A nanobody against the Co2+/Mg2+ efflux protein ApaG

The binder covers a patch of the bacterial protein ApaG made up of strands and a neighbouring loop, where hydrophobic side chains lie among charged and polar ones. It is a nanobody of 124 residues. All structures and outcomes here are computed, with each effect on binding assessed from a predicted complex and how its interface scores, and nothing is measured.

Target sequence: MSVKNNNISIKVISHFVKSRSSPENSIFLFSYDVKIKNNGDSEVQLLSRYWHIQDGDGNVEEVRGPGVIGLQPLIKPRMTFEYSSFCPLKTPLGIMSGSYQMKLKSEETFDAPIPAFSLHATEHID

Starting nanobody: QVQLVESVGGLVQPGDSLRLSCAASGPTSSGRGLAWFRQVPGKEREFVSHIFDEGARIYADSVEGRFTISRDSAKRTVYLQMNTLAPEDTAAYYCAAVKPSPYFTVFTLKYVSWGQGTLVTVSS

Folding the sequences together gives this model.
Amino acid sequence: MSVKNNNISIKVISHFVKSRSSPENSIFLFSYDVKIKNNGDSEVQLLSRYWHIQDGDGNVEEVRGPGVIGLQPLIKPRMTFEYSSFCPLKTPLGIMSGSYQMKLKSEETFDAPIPAFSLHATEHID
Amino acid sequence: QVQLVESVGGLVQPGDSLRLSCAASGPTSSGRGLAWFRQVPGKEREFVSHIFDEGARIYADSVEGRFTISRDSAKRTVYLQMNTLAPEDTAAYYCAAVKPSPYFTVFTLKYVSWGQGTLVTVSS
Repeated sequence: MSVKNNNISIKVISHFVKSRSSPENSIFLFSYDVKIKNNGDSEVQLLSRYWHIQDGDGNVEEVRGPGVIGLQPLIKPRMTFEYSSFCPLKTPLGIMSGSYQMKLKSEETFDAPIPAFSLHATEHID
Repeated sequence: QVQLVESVGGLVQPGDSLRLSCAASGPTSSGRGLAWFRQVPGKEREFVSHIFDEGARIYADSVEGRFTISRDSAKRTVYLQMNTLAPEDTAAYYCAAVKPSPYFTVFTLKYVSWGQGTLVTVSS
């Protein structure tokens, strides 16, 4: 099997959530909207997530867990699954990347990579 | 057992927008959300979109980027915002509810309750 995402397209858009952030307490909250499109010919099930999160000071946090937001969706060919979640940082800048572990009907699994995207507070205090 | 009532559809021009609503009443479906399907006469029902109580959404490729599903939990109502309508979107639109599931995830969505449908016509 190719190291590619098996025709799974992943797009992420992040937003700074100013109203739920507290820069004076080093709390910068971001939301991110994920779109997962199955361009393949076979259905896939999202089993687990992996996130690599680096803040503006270079600190790294890694998150692993089953599913996304309490779901392990089955994504059929020509369907897009969309969800949103949050990422708190201690800095106004950061980078997220990762992967989703997917399962085919054959029971084989593969990782669908999540392209790196930036987290950036539009207004922040140094 | 859950009862689903779609809003009135309509006749629109290509490129127009239309918003459908689906109000649910009766027994709660155990939180797996509601969906929209559509059917052109002589064809099988086609999945359009699903919204989970957790806020996740599924879209068929044919409507992704043009249609948006959303919900108002307090009113037990789901909406389908249909933008950039084309003649190919002409169909009867049905709201559907999933069989209750006690499990953390739902691997297969089995739709067991259906609205009566509402016609959307996009002139050619």

Numbering runs sequentially along each chain and follows no antibody scheme. In the starting model, binder R57, Y59 and D61 form backbone hydrogen bonds with target E82, T80 and R78, while binder D61 and E64 make salt bridges with target K37 and K35. Framework F47 and the CDR2 residues F52, E54, A56 and I58 together cover target I69, L71, M79 and F81. From CDR3, F104 lies against target G70 and Q72, and F107 against Q45. Each mutant is made from the best design so far and compared with it.

R57K leaves the score about level and is not kept. The lysine in CDR2 no longer rests against target E82 as the arginine does, but the backbone hydrogen bond to E82 remains. That bond needs no particular side chain, which may explain the tolerance.

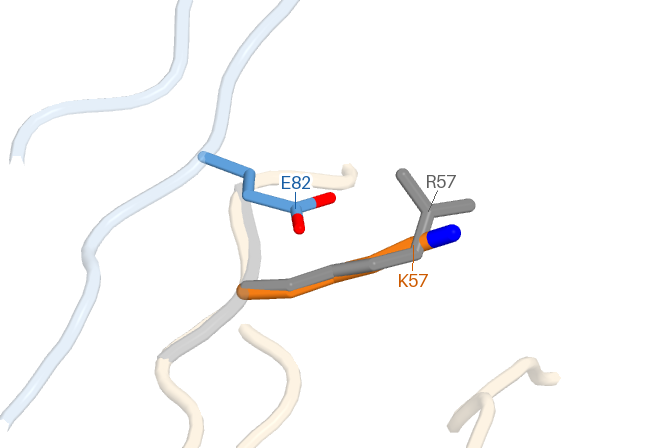
R57K beside target E82, with the old side chain in gray, the new one in orange and target residues in blue. These views use one predicted model apiece and draw its polar contacts as dashes; some don't hold up in repeat predictions, and the text doesn't count them.

F52L+I58V is expected to hurt badly, and the mutant cannot be placed on the target with confidence. Before the edits, binder F52 contacts target L71, and binder I58 contacts M79 and F81. Both replacements are smaller and may leave this hydrophobic patch underfilled, though the pair does not show which matters more.

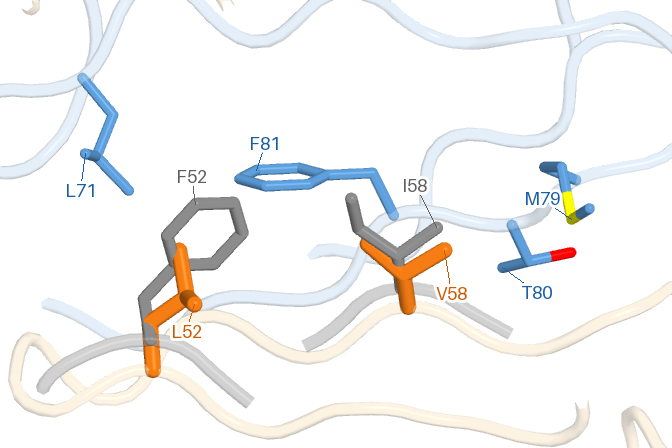
F52L and I58V with target L71, M79, T80 and F81.

L34I+V106T is superior by the score and becomes the best design so far. Position 34 in CDR1 has no lasting contact with the target as either residue. In CDR3, V106 only grazes target Q72, and the threonine makes no consistent contact. These contacts do not explain the gain.

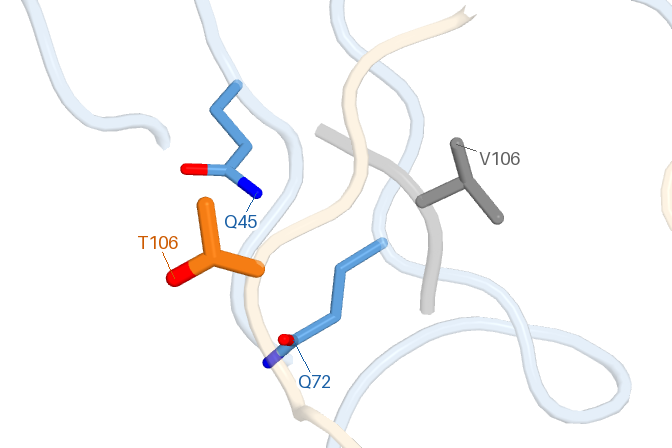
V106T near target Q45 and Q72, with the old binder laid onto the new pose.

R32K+F52M is far inferior by the score and yields no reliable complex. Binder R32 only brushes target L71, whereas F52 now sits against both L71 and F81. A flexible methionine may be a poor substitute for a flat ring there, but the lysine could also contribute.

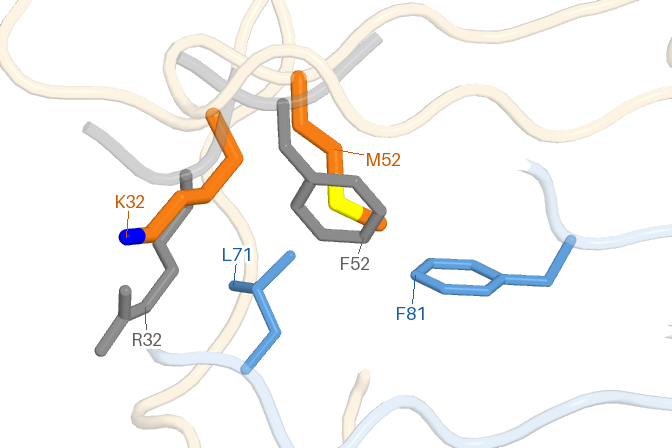
R32K and F52M with target L71 and F81.

For F52L+A56K, the prediction is again a large loss with no dependable binding pose. The mutant gives up the ring that meets target L71 and F81, and puts a long, charged side chain where a small alanine touches F81. Either change could disrupt the hydrophobic contact.

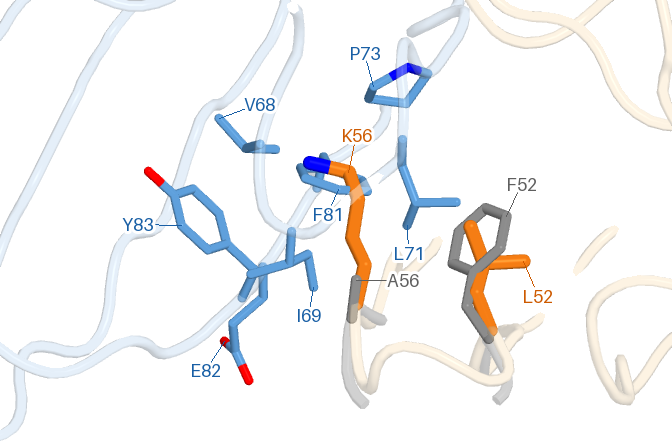
F52L and A56K near target I69, L71, F81 and E82, with the mutant laid onto the earlier design's pose.

Y103S+T105N is expected to help, and both edits are carried forward. Neither tyrosine nor serine at binder position 103 holds a contact with the target. T105 rests on target Q72, while N105 instead forms a hydrogen bond with Q45. An amide is a natural partner for glutamine, although the gain cannot be assigned to one edit.

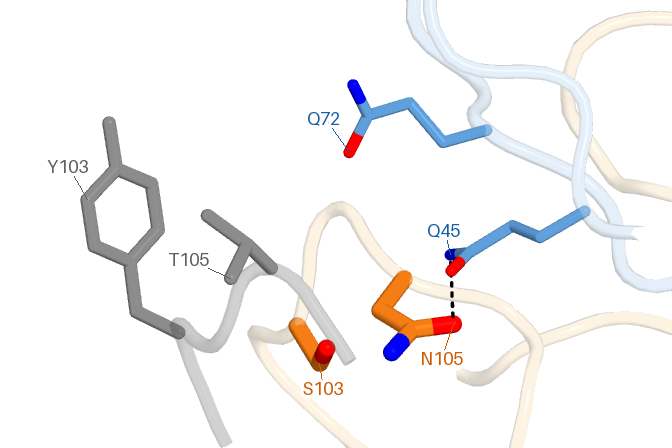
Y103S and T105N with target Q45 and Q72, the old binder laid onto the new pose.

E54V+A56L scores as far inferior, and its position on the target is uncertain. In the best design so far, binder E54 lies against target L71 and A56 against F81. Greater hydrophobicity is evidently not enough here. The branched side chains may simply fit badly, with leucine needing much more room than alanine.

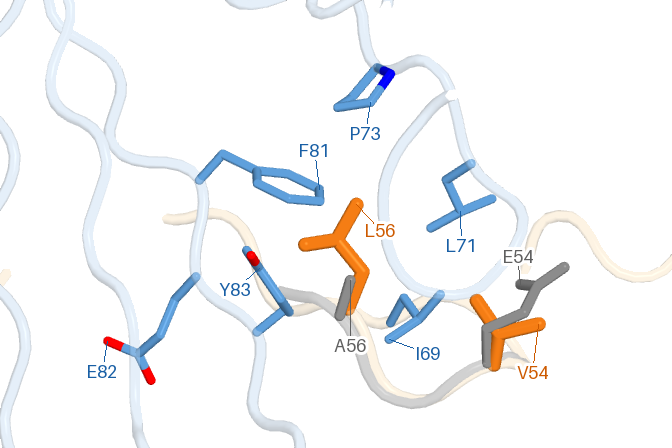
E54V and A56L near target I69, L71 and F81, with the mutant laid onto the earlier design's pose.

Y59Q is expected to make little difference and is set aside. Glutamine keeps the backbone hydrogen bond to target T80, while binder E64 loses its salt bridge with K35 and its contact with T80. The level result suggests that neither the tyrosine ring nor that salt bridge is essential.

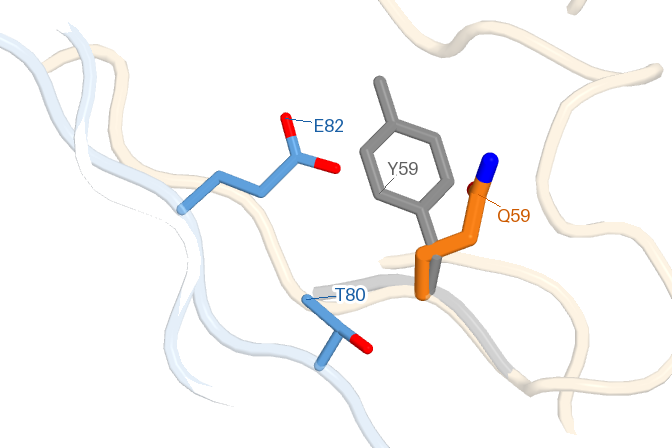
Y59Q with target T80 and E82.

F104D is superior by the score and joins the best design so far. The phenylalanine lies across target G70, L71 and Q72, yet the aspartate has no persistent target contact. Meanwhile binder F52 regains its contact with target F81, which had lapsed. One reading is that removing the bulky CDR3 ring lets CDR2 settle more snugly.

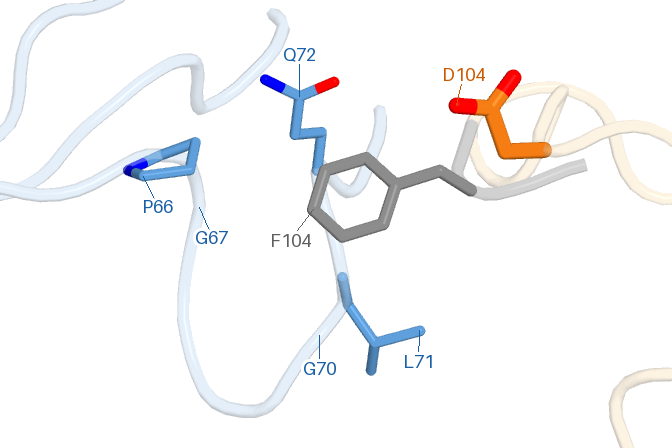
F104D beside target G70, L71 and Q72.

E54L is expected to hurt and is discarded. The binder's glutamate rests on target L71, whereas leucine loses that contact and only just reaches I69. Glutamate can lay its unbranched stem on a hydrophobic neighbour while keeping its charge in water, an arrangement that leucine may be unable to match.

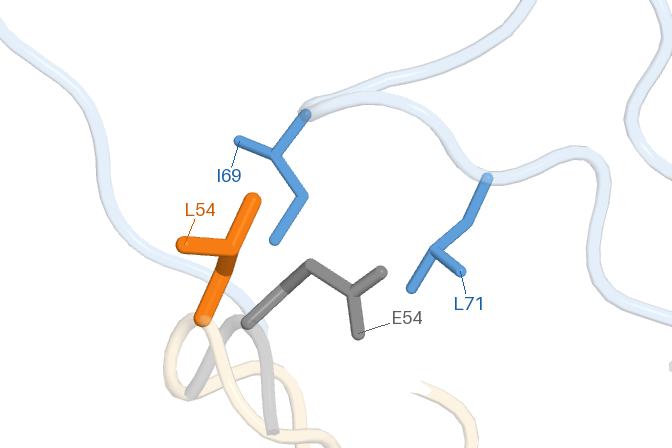
E54L with target I69 and L71.

E54L+R57K is likewise inferior by the score. This time the leucine settles against target I69, but it still misses L71, and K57 preserves the backbone bond to target E82. Since E54L alone also loses and R57K alone is neutral, the leucine is the likelier cause.

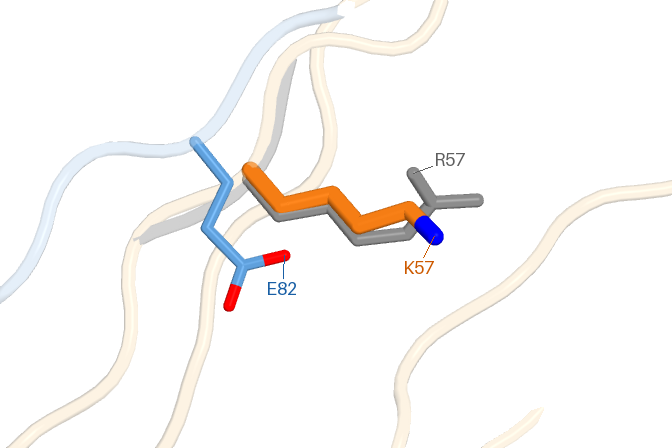
The R57K edit of this pair, with target E82.

With R57N+F107M, the edits are expected to hurt, and neither is kept. N57 retains the backbone bond to target E82 and adds further hydrogen bonding and packing with that residue. Binder F107 touches target L74 at this stage, while methionine lies on L71, Q72 and P73 instead. The added contacts do not account for the loss, and the two edits cannot be separated.

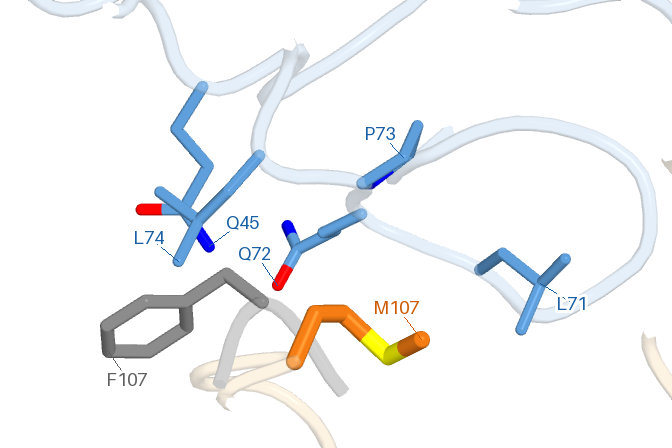
F107M with target Q45, L71, Q72, P73 and L74.

F52H+Y59N is inferior by a wide margin. Histidine still touches target L71 but loses F81. N59 keeps the backbone bond to target T80 and gives up the tyrosine's contact with E82, which binder R57 now leans against. Given that position 59 tolerates glutamine, suspicion falls mainly on the smaller, more polar ring at 52.

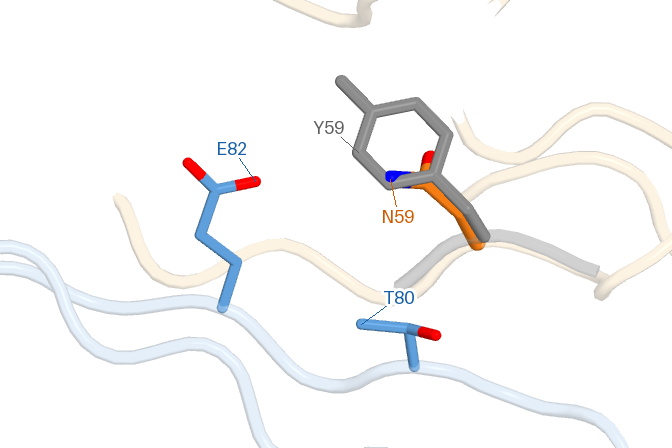
The Y59N edit with target T80 and E82.

F52L on its own is expected to hurt severely, leaving no trustworthy pose. This isolates position 52, as losing the phenylalanine that spans target L71 and F81 is enough to undo the predicted complex. Together with the methionine and histidine mutants, it suggests that the site needs a large, flat, nonpolar ring.

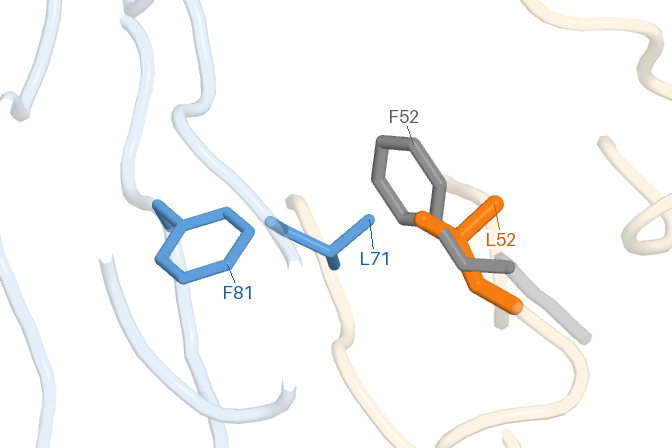
F52L with target L71 and F81.

R32S+A56N is far inferior by the score, and the model finds no convincing placement. Binder R32 has only glancing contact with target G70 and L71, while A56 sits directly on F81. Asparagine may crowd that spot, as lysine and leucine may. However, position 56 is never edited alone, and a role for R32 in shaping the binder's loops remains possible.

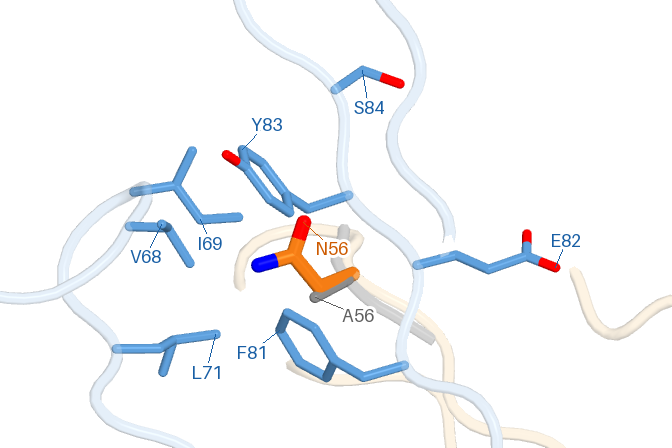
A56N near target I69, L71, F81 and E82, with the mutant laid onto the earlier design's pose.

R57K+I58L is expected to help and becomes the best design so far. K57 keeps the backbone bond to target E82. Binder I58 by now touches M79, whereas leucine turns to F81, and binder E54 regains contact with target I69. Leucine has the same size as isoleucine but branches farther out, which may suit F81 better. R57K alone was neutral in an earlier design, so I58L is the more probable source of the gain, though it is not tested alone.

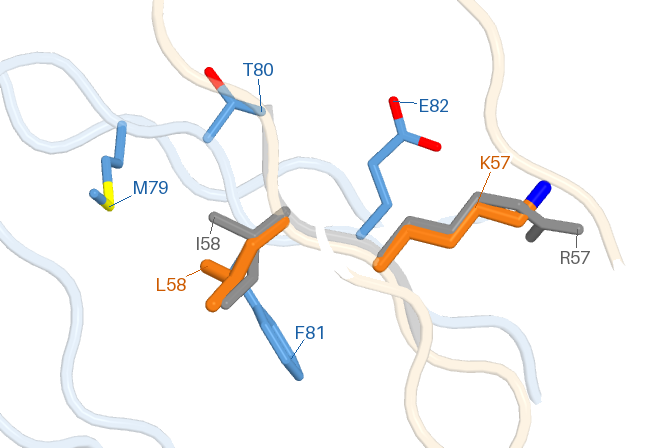
R57K and I58L with target M79, T80, F81 and E82.

The best design overall carries L34I+R57K+I58L+Y103S+F104D+T105N+V106T. It is far superior to the start by the score, and its interface is predicted with confidence.

Final nanobody: QVQLVESVGGLVQPGDSLRLSCAASGPTSSGRGIAWFRQVPGKEREFVSHIFDEGAKLYADSVEGRFTISRDSAKRTVYLQMNTLAPEDTAAYYCAAVKPSPSDNTFTLKYVSWGQGTLVTVSS

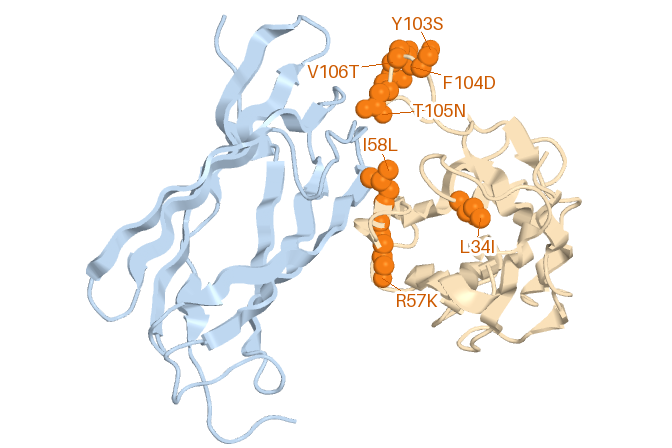
The final complex, with the target in pale blue, the binder in pale orange and the side chains that differ from the start as orange spheres.

Against this target, the predictions favor a binder that covers the hydrophobic patch at L71 and F81 closely. Phenylalanine at binder position 52 is the clearest requirement. Around it, the favored arrangement has glutamate at 54 against target I69 and L71, a small alanine at 56 and leucine at 58 against F81, and F47 against M79. Binder positions 57, 59 and 61 hold the target strand through backbone bonds to E82, T80 and R78, and 57 and 59 allow some side-chain variety. The salt bridge from binder E64 to target K35 appears dispensable, and E64 also sits close to the like-charged target E82.

In CDR3, the predictions favor small polar residues at 103 to 106, with F107 retained against target Q45 and Q72. Only the aspartate at 104 is shown to help by itself, and the hydrogen bond from N105 is not a feature of the final interface. The changes to avoid are replacing F52, putting leucine or probably valine at 54 and, less certainly, enlarging A56. Extra contacts or extra hydrophobicity do not by themselves improve predicted binding.